Client: This site has a tryptophan on one of its strands, amid lysines and arginines. It belongs to a bacterial DUF4268 domain-containing protein.

Target sequence: MDFRKRVARLAEKYKDRAENTEKERMTWISEVRRLYENIGEWFRELTDAGQMTIEYSPLQHIEHEEFSENIRIMELNLGGGPRIILEPTGTNIIGAFGKADLYFRGHREEKVLLLLIENEDKRLSWELWKSSDRRDRFPFTQDTFESLLNRWLDRWAEV

Starting 64-residue minibinder: SIDDFIEYLIENMSNEELDDLVYAILFSAFAHDEALSPDERELVRRIQDYLLENGDPYFRRRFQ

Computed backbone of the complex, before any changes:
Amino acid sequence: MDFRKRVARLAEKYKDRAENTEKERMTWISEVRRLYENIGEWFRELTDAGQMTIEYSPLQHIEHEEFSENIRIMELNLGGGPRIILEPTGTNIIGAFGKADLYFRGHREEKVLLLLIENEDKRLSWELWKSSDRRDRFPFTQDTFESLLNRWLDRWAEV
Amino acid sequence: SIDDFIEYLIENMSNEELDDLVYAILFSAFAHDEALSPDERELVRRIQDYLLENGDPYFRRRFQ
């Protein structure tokens, strides 16, 4: 086999890999944005009334990561007191397209996981994984999120 | 070997037990931001392929 022909085949192979990696990165950015838009919509009445605020901050992971510029940490402030942190932690994990940590501020050790899962029809959806018990795995919806938030408020925000 | 071990698990565990095992492995790795070892990756891959091919209605209903 001609050396130049072998190099051309290698170049084509690694170009295809780079294109696929960029597609996955852009998909991840888009899906996190959609997640944030959905959460905003779920609580629009509360934010319009000034009873909840949503803040975004830079992701403080490895410097020079392009994802850190396009992916932000979301923080929910409930009634001006309790704060909920949603921190995207990355992609390239087996079994999931990507994940984020979700926790009550001050109690990061009690975090739960948000996993972006590809289902059989190639559609992506967010799942809430609350513990190592498979039965604590739920679709991430307004109802499952509010249920989690109520439990956290009961535990750590009693007045 | 890892192949023999995986075959043993598939032959001797129910689909529910296999799903519990895969989930526990994945949850632990995700919670600690750790990569799976090569053996863990192969075990997870083989068991998930098996469960997908031999789908159990109870397995799917537990999610929905």
């Amino acid at each position: 086999m001609d050396f130049r022909k072998r190099v051309a085949r290698l170049a084509e192979k690694y170009k295809d890999r780079a294109e696929n990696t960029e597609k996955e990165r852009m998909t991840w950015i888009s899906e996190v944005r959609r997640l944030y838009e959905n959460i905003g919509e779920w609580f629009r009445e509360l934010t319009d009334a000034g009873q909840m605020t949503i803040e975004y901050s830079p992701l403080q992971h490895i410097e020079h990561e392009e994802f850190s510029e396009n992916i932000r940490i979301m923080e929910l402030n409930l009634g001006g007191g309790p704060r909920i942190i949603l921190e995207p932690t990355g992609t390239n994990i087996i079994g999931a397209f990507g994940k984020a940590d979700l926790y009550f501020r001050g109690h990061r050790e009690e975090k739960v996981l948000l996993l972006l899962i590809e289902n059989e029809d190639k559609r992506l959806s967010w799942e809430l994984w609350k513990s190592s018990d498979r039965r604590d795995r739920f679709p991430f919806t307004q109802d499952t999120f509010e249920s989690l938030l109520n439990r956290w408020l009961d535990r750590w925000a009693e007045v | 070997s890892i192949d023999d071990f995986i075959e043993y698990l598939i032959e001797n565990m129910s689909n529910e037990e296999l799903d519990d095992l895969v989930y526990a492995i994945l949850f632990s790795a995700f919670a600690h931001d750790e990569a799976l070892s090569p053996d863990e990756r192969e075990l997870v891959r083989r068991i998930q392929d098996y469960l997908l091919e031999n789908g159990d209605p109870y397995f799917r209903r537990r999610f929905q």

How does the binder sit?

Consultant: Its second helix lays Tyr23, Phe27 and Phe30 against the target's Trp129, while its Glu16, Asp19 and Asp20 pair with target Arg134. Every structure and outcome here is computed by comparing modelled interfaces, with nothing measured.

Client: Will the target be bound less tightly after D20T+Y23F+L26Q?

Consultant: Yes, the prediction is less tightly, with no reliable pose. These helix 2 mutations remove Asp20's salt bridge to target Arg134 and the hydroxyl Tyr23 offers target Ser131's backbone. Either loss could matter; Leu26 only grazes the target.

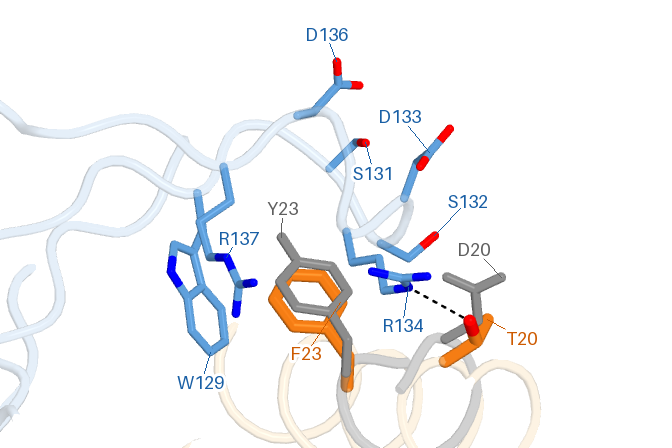
Y23F and D20T near target Ser131 and Arg134, with old side chains gray, new ones orange and target residues blue. In every panel, a dashed line is a polar contact in that particular model; the discussion ignores those that don't recur across predictions.

Client: Is L26H+L36F+F63Q worse at binding than the current lead?

Consultant: No, it is predicted to be about equivalent. His26 rests on target Trp129, Phe36 keeps leucine's contact with target Ile94, and Gln63 gives up only a faint touch. The starting design stays.

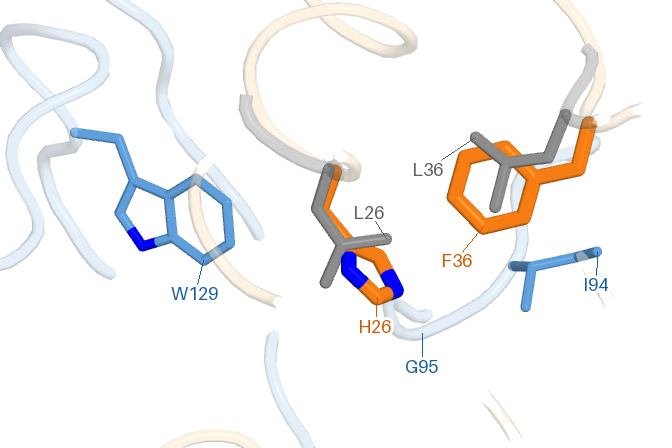
L26H and L36F beside target Ile94 and Trp129.

Client: Is Y23W+F27L+R60E bad news for binding?

Consultant: Yes, predicted binding suffers badly, and no convincing pose emerges. Tyr23 and Phe27 both cover target Trp129 and Ser132, so enlarging one and shrinking the other may spoil the fit. Arg60 hardly engages the target.

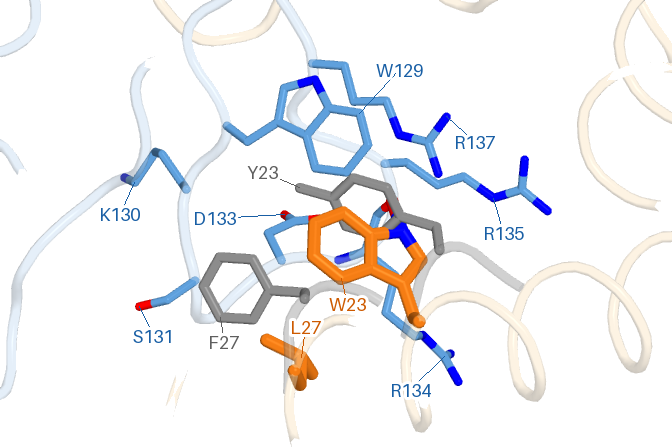
Y23W and F27L near target Trp129, Ser131 and Arg134.

Client: Does D19K reduce binding?

Consultant: No, it increases predicted binding and becomes the current lead. Surprisingly, Lys19 forfeits salt bridges to target Arg134 and Arg137, merely lying against Arg134. Meanwhile the binder's tail gains contacts: Tyr58 with target Arg134, Phe59 with Trp129, and Arg61 with Ala96's backbone. Those may outweigh the loss.

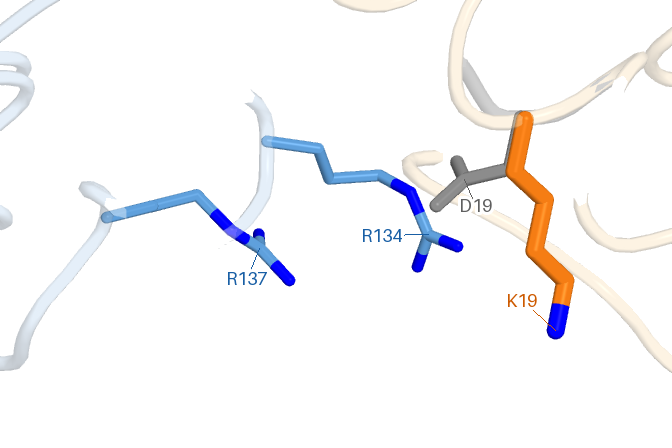
D19K beside target Arg134 and Arg137.

Client: Does the grip loosen with K19E+F59H+F63H?

Consultant: Yes, in the model it does. Glu19 restores a bridge to target Arg134, but the histidines lose the phenylalanines' contacts with target Trp129 and Ile94. The tail probably needs greasier side chains there.

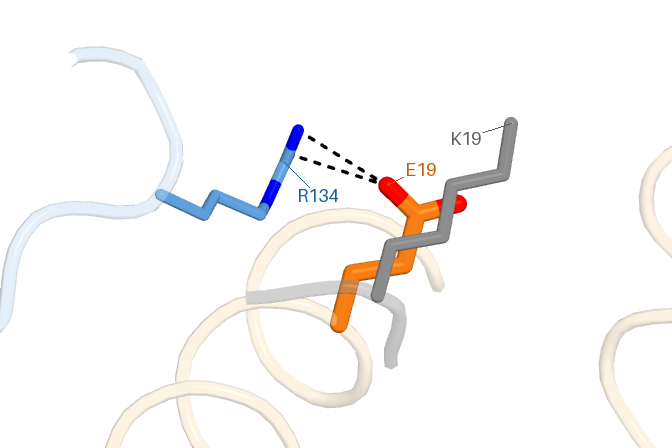
K19E beside target Arg134.

Client: Is F27Y a poorer binder than the current lead?

Consultant: No, it is computed to be comparable, and is not kept. Either ring covers target Leu113 and Trp129 through Ser132, so the hydroxyl seems simply tolerated.

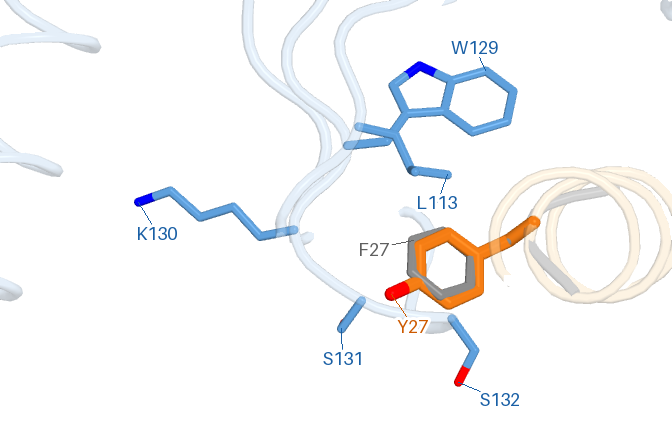
F27Y against target Leu113 and Trp129 through Ser132.

Client: Does E16I+K19R+F30L spell trouble?

Consultant: Yes, predicted binding falls sharply, leaving no trustworthy pose. Ile16 cannot bridge to target Arg134, Arg19 changes another of its neighbours, and Leu30 removes a ring nestled among target Ile93, Leu115 and Trp129. I suspect the ring, but these mutations come together.

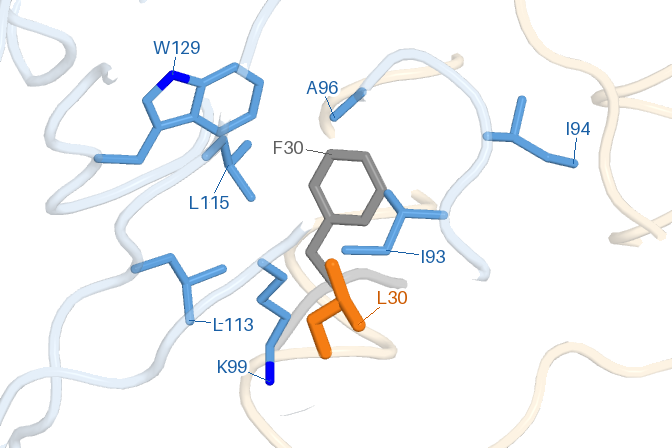
F30L among target Ile93, Lys99, Leu115 and Trp129.

Client: Does F27Y+R60Y+F63M weaken binding?

Consultant: No, it strengthens predicted binding, so this candidate takes over. Tyr60 lies against target Asn119 and Glu120, where arginine contributed little, and Met63 keeps the contact with target Ile94. Since F27Y alone is neutral, the tail is the likelier source.

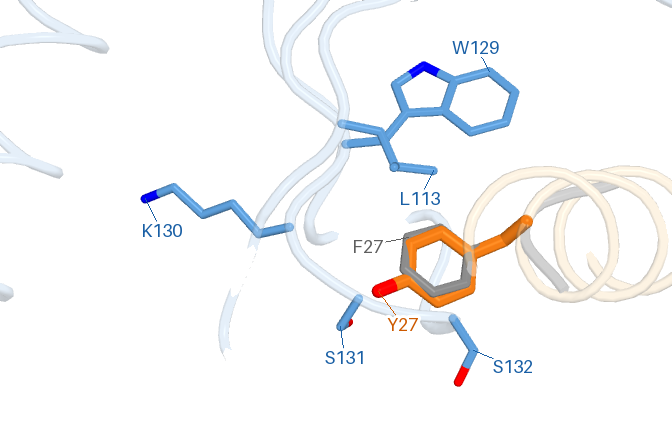
F27Y beside target Leu113, Trp129 and Lys130.

Client: Will the target be held less tightly after F30Y+D33Y+R61Q?

Consultant: Yes, far less tightly by prediction, and the pose shifts. Tyr30 and Tyr33 find backbone hydrogen bonds at target Ile94 and Asn92. However, Asp33's bridges to target Lys99 and Lys111 disappear, as do Arg61's to target Glu24 and Glu118. The new bonds apparently cannot compensate.

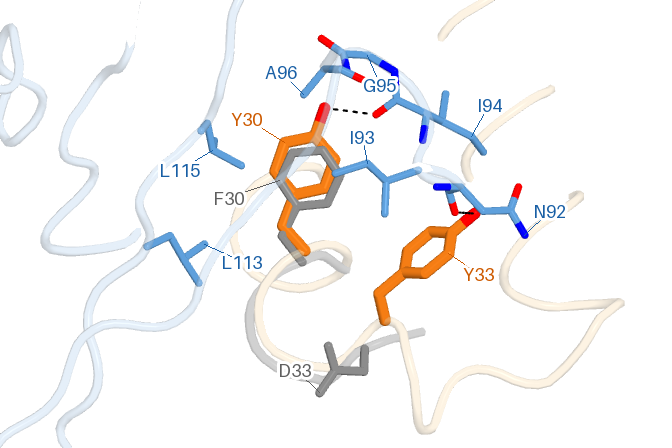
F30Y and D33Y near target Asn92, Ile93 and Ile94.

Client: Is Y23F+Y27M+S37T worse than the current lead?

Consultant: Yes, it is predicted to be much worse. Phe23 keeps tyrosine's packing but cannot hydrogen-bond to target Ser131, and Met27 no longer reaches target Lys130. Position 37 has no stable contact either way, which points toward the tyrosines without separating them.

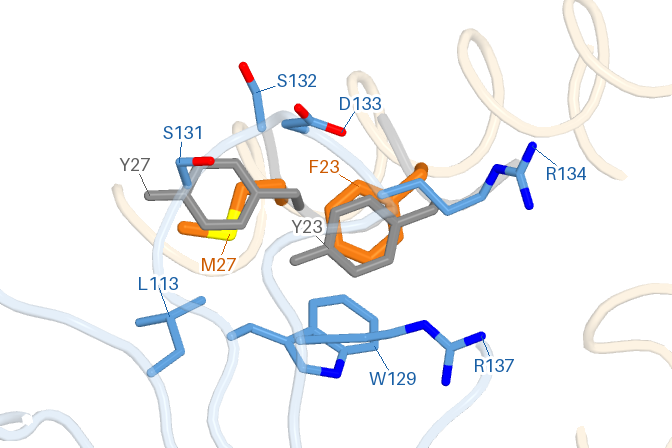
Y23F and Y27M near target Trp129 and Ser131.

Client: Is S28N+Y58E bad news?

Consultant: No, good news: predicted binding rises, and both mutations stay. Tyr58 only brushes target Arg134 and Arg137 in the current lead, whereas Glu58 forms salt bridges with both. That charge match is the likely explanation, as Asn28 makes no lasting contact.

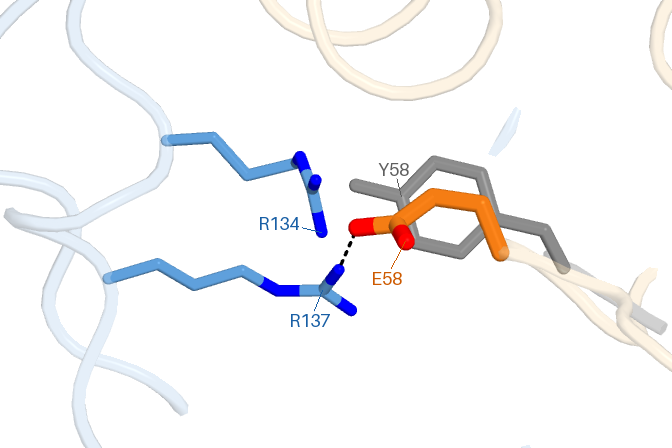
Y58E beside target Arg134 and Arg137.

Client: Does F5L+R45I+R61G reduce binding?

Consultant: No, computed binding increases, making this the current lead. Ile45, on helix 3, adds hydrophobic contact with target Ile94, while Leu5 stays off the interface. Gly61 surrenders arginine's bridges, but binder Arg62 takes over target Glu24, meets Phe97 and hydrogen-bonds to Gly95, backbone to backbone. Glycine's flexibility may permit that handover.

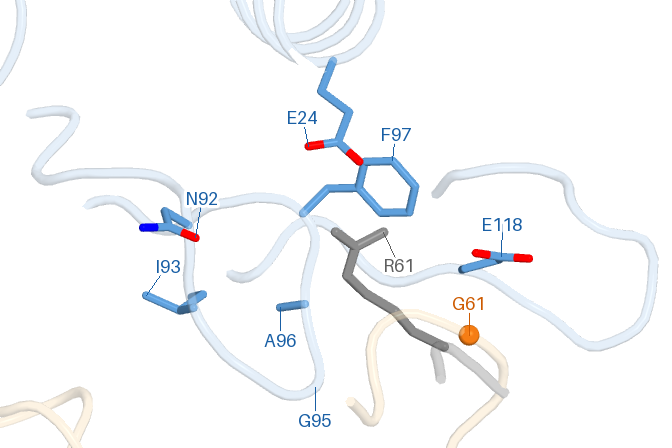
R61G near target Glu24, Phe97 and Glu118.

Client: Is the hold any looser after L43M?

Consultant: No, it is predicted to be about equally tight. Neither side chain at this helix 3 position engages the target steadily, and leucine stays.

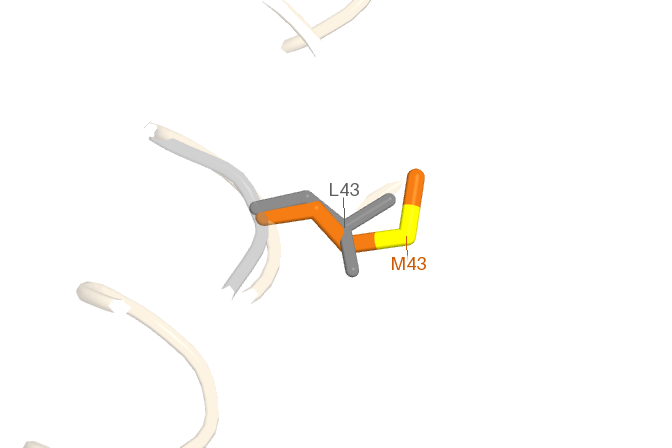
L43M, with no target residue near enough to draw.

Client: Is K19Y a weaker binder than the current lead?

Consultant: Yes, much weaker in the prediction. Tyr19 escapes lysine's like-charge pairing with target Arg134 and hydrogen-bonds to Arg137. Yet binder Glu58 loses Arg137, Phe59 loses Trp129, and Arg62 loses Glu24. The ring may displace the tail.

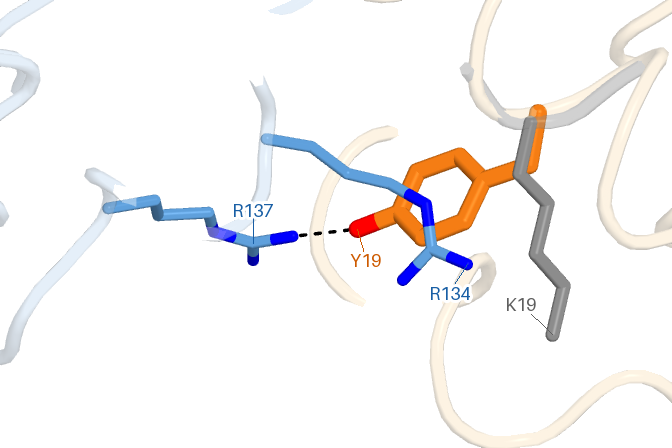
K19Y beside target Arg134 and Arg137.

Client: Does K19E+F59W+M63I bode ill for binding?

Consultant: Yes, modelled binding suffers greatly. Glu19 bridges to target Arg134 and Trp59 extends to Arg137, but Ile63 moves from target Ile94 to Gly95. Binder Tyr60 also loses Asn119, and Arg62 its backbone bond to Gly95. Again, the tail seems unsettled.

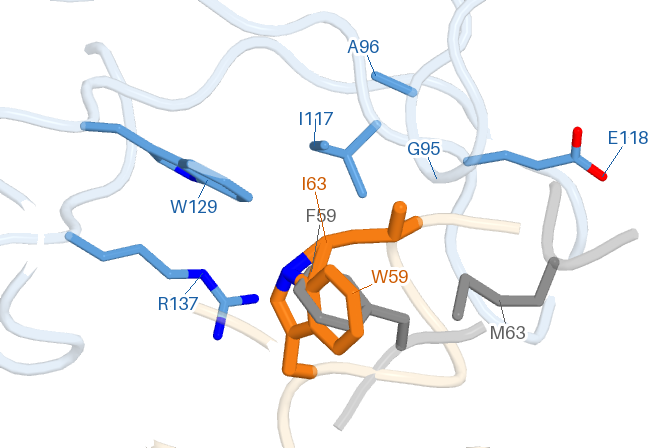
F59W and M63I near target Gly95, Trp129 and Arg137, with the old binder laid onto the new pose.

Client: Does Y23L+Y27S+E58R lower binding?

Consultant: Yes, predicted binding drops steeply, without a dependable pose. Both tyrosine rings over target Trp129 are gone, and Arg58 puts positive charge where glutamate paired with target Arg134 and Arg137. Any of these could contribute.

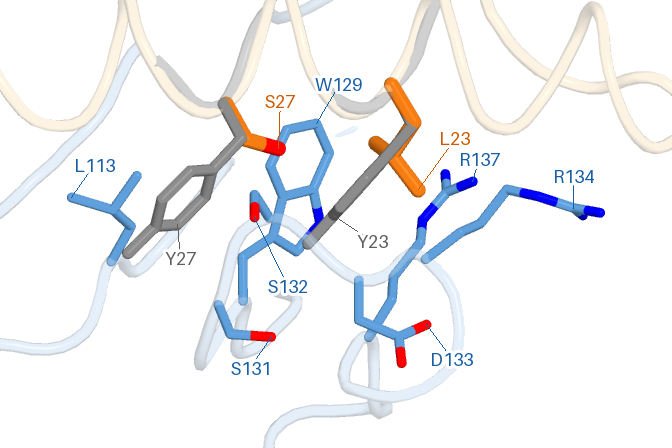
Y23L and Y27S near target Trp129 and Ser131, with the variant laid onto the earlier design's pose.

Client: Which design comes out best?

Consultant: The one carrying F5L+D19K+F27Y+S28N+R45I+Y58E+R60Y+R61G+F63M. It is predicted to bind far better than the start, with a confidently modelled interface.

Final sequence: SIDDLIEYLIENMSNEELKDLVYAILYNAFAHDEALSPDERELVIRIQDYLLENGDPEFYGRMQ

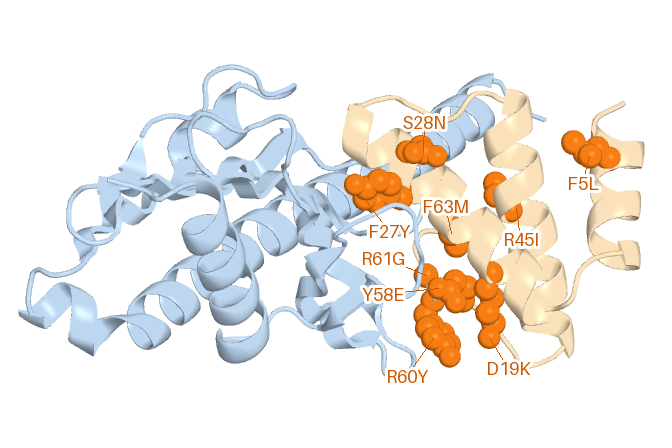
The final complex, target pale blue and binder pale orange, with side chains that differ from the start as orange spheres.

Client: So what does this target want?

Consultant: The predictions favor aromatics on helix 2 around target Trp129: Tyr23 with its bond to Ser131, phenylalanine or tyrosine at 27, and Phe30. They favor binder acids at 16, 20 and 58 for target Arg134, Asp33 for Lys99, and nonpolar side chains at 36, 45 and 63 against Ile94. In the tail, Phe59, Tyr60 and Arg62 supply further contacts, with glycine at 61. Much of this rests on grouped mutations.

Position 19 has direct evidence: lysine is predicted to beat both aspartate and tyrosine, despite facing arginine. Avoid shrinking the central rings, and be wary of a new salt bridge or hydrogen bond that costs the tail its contacts.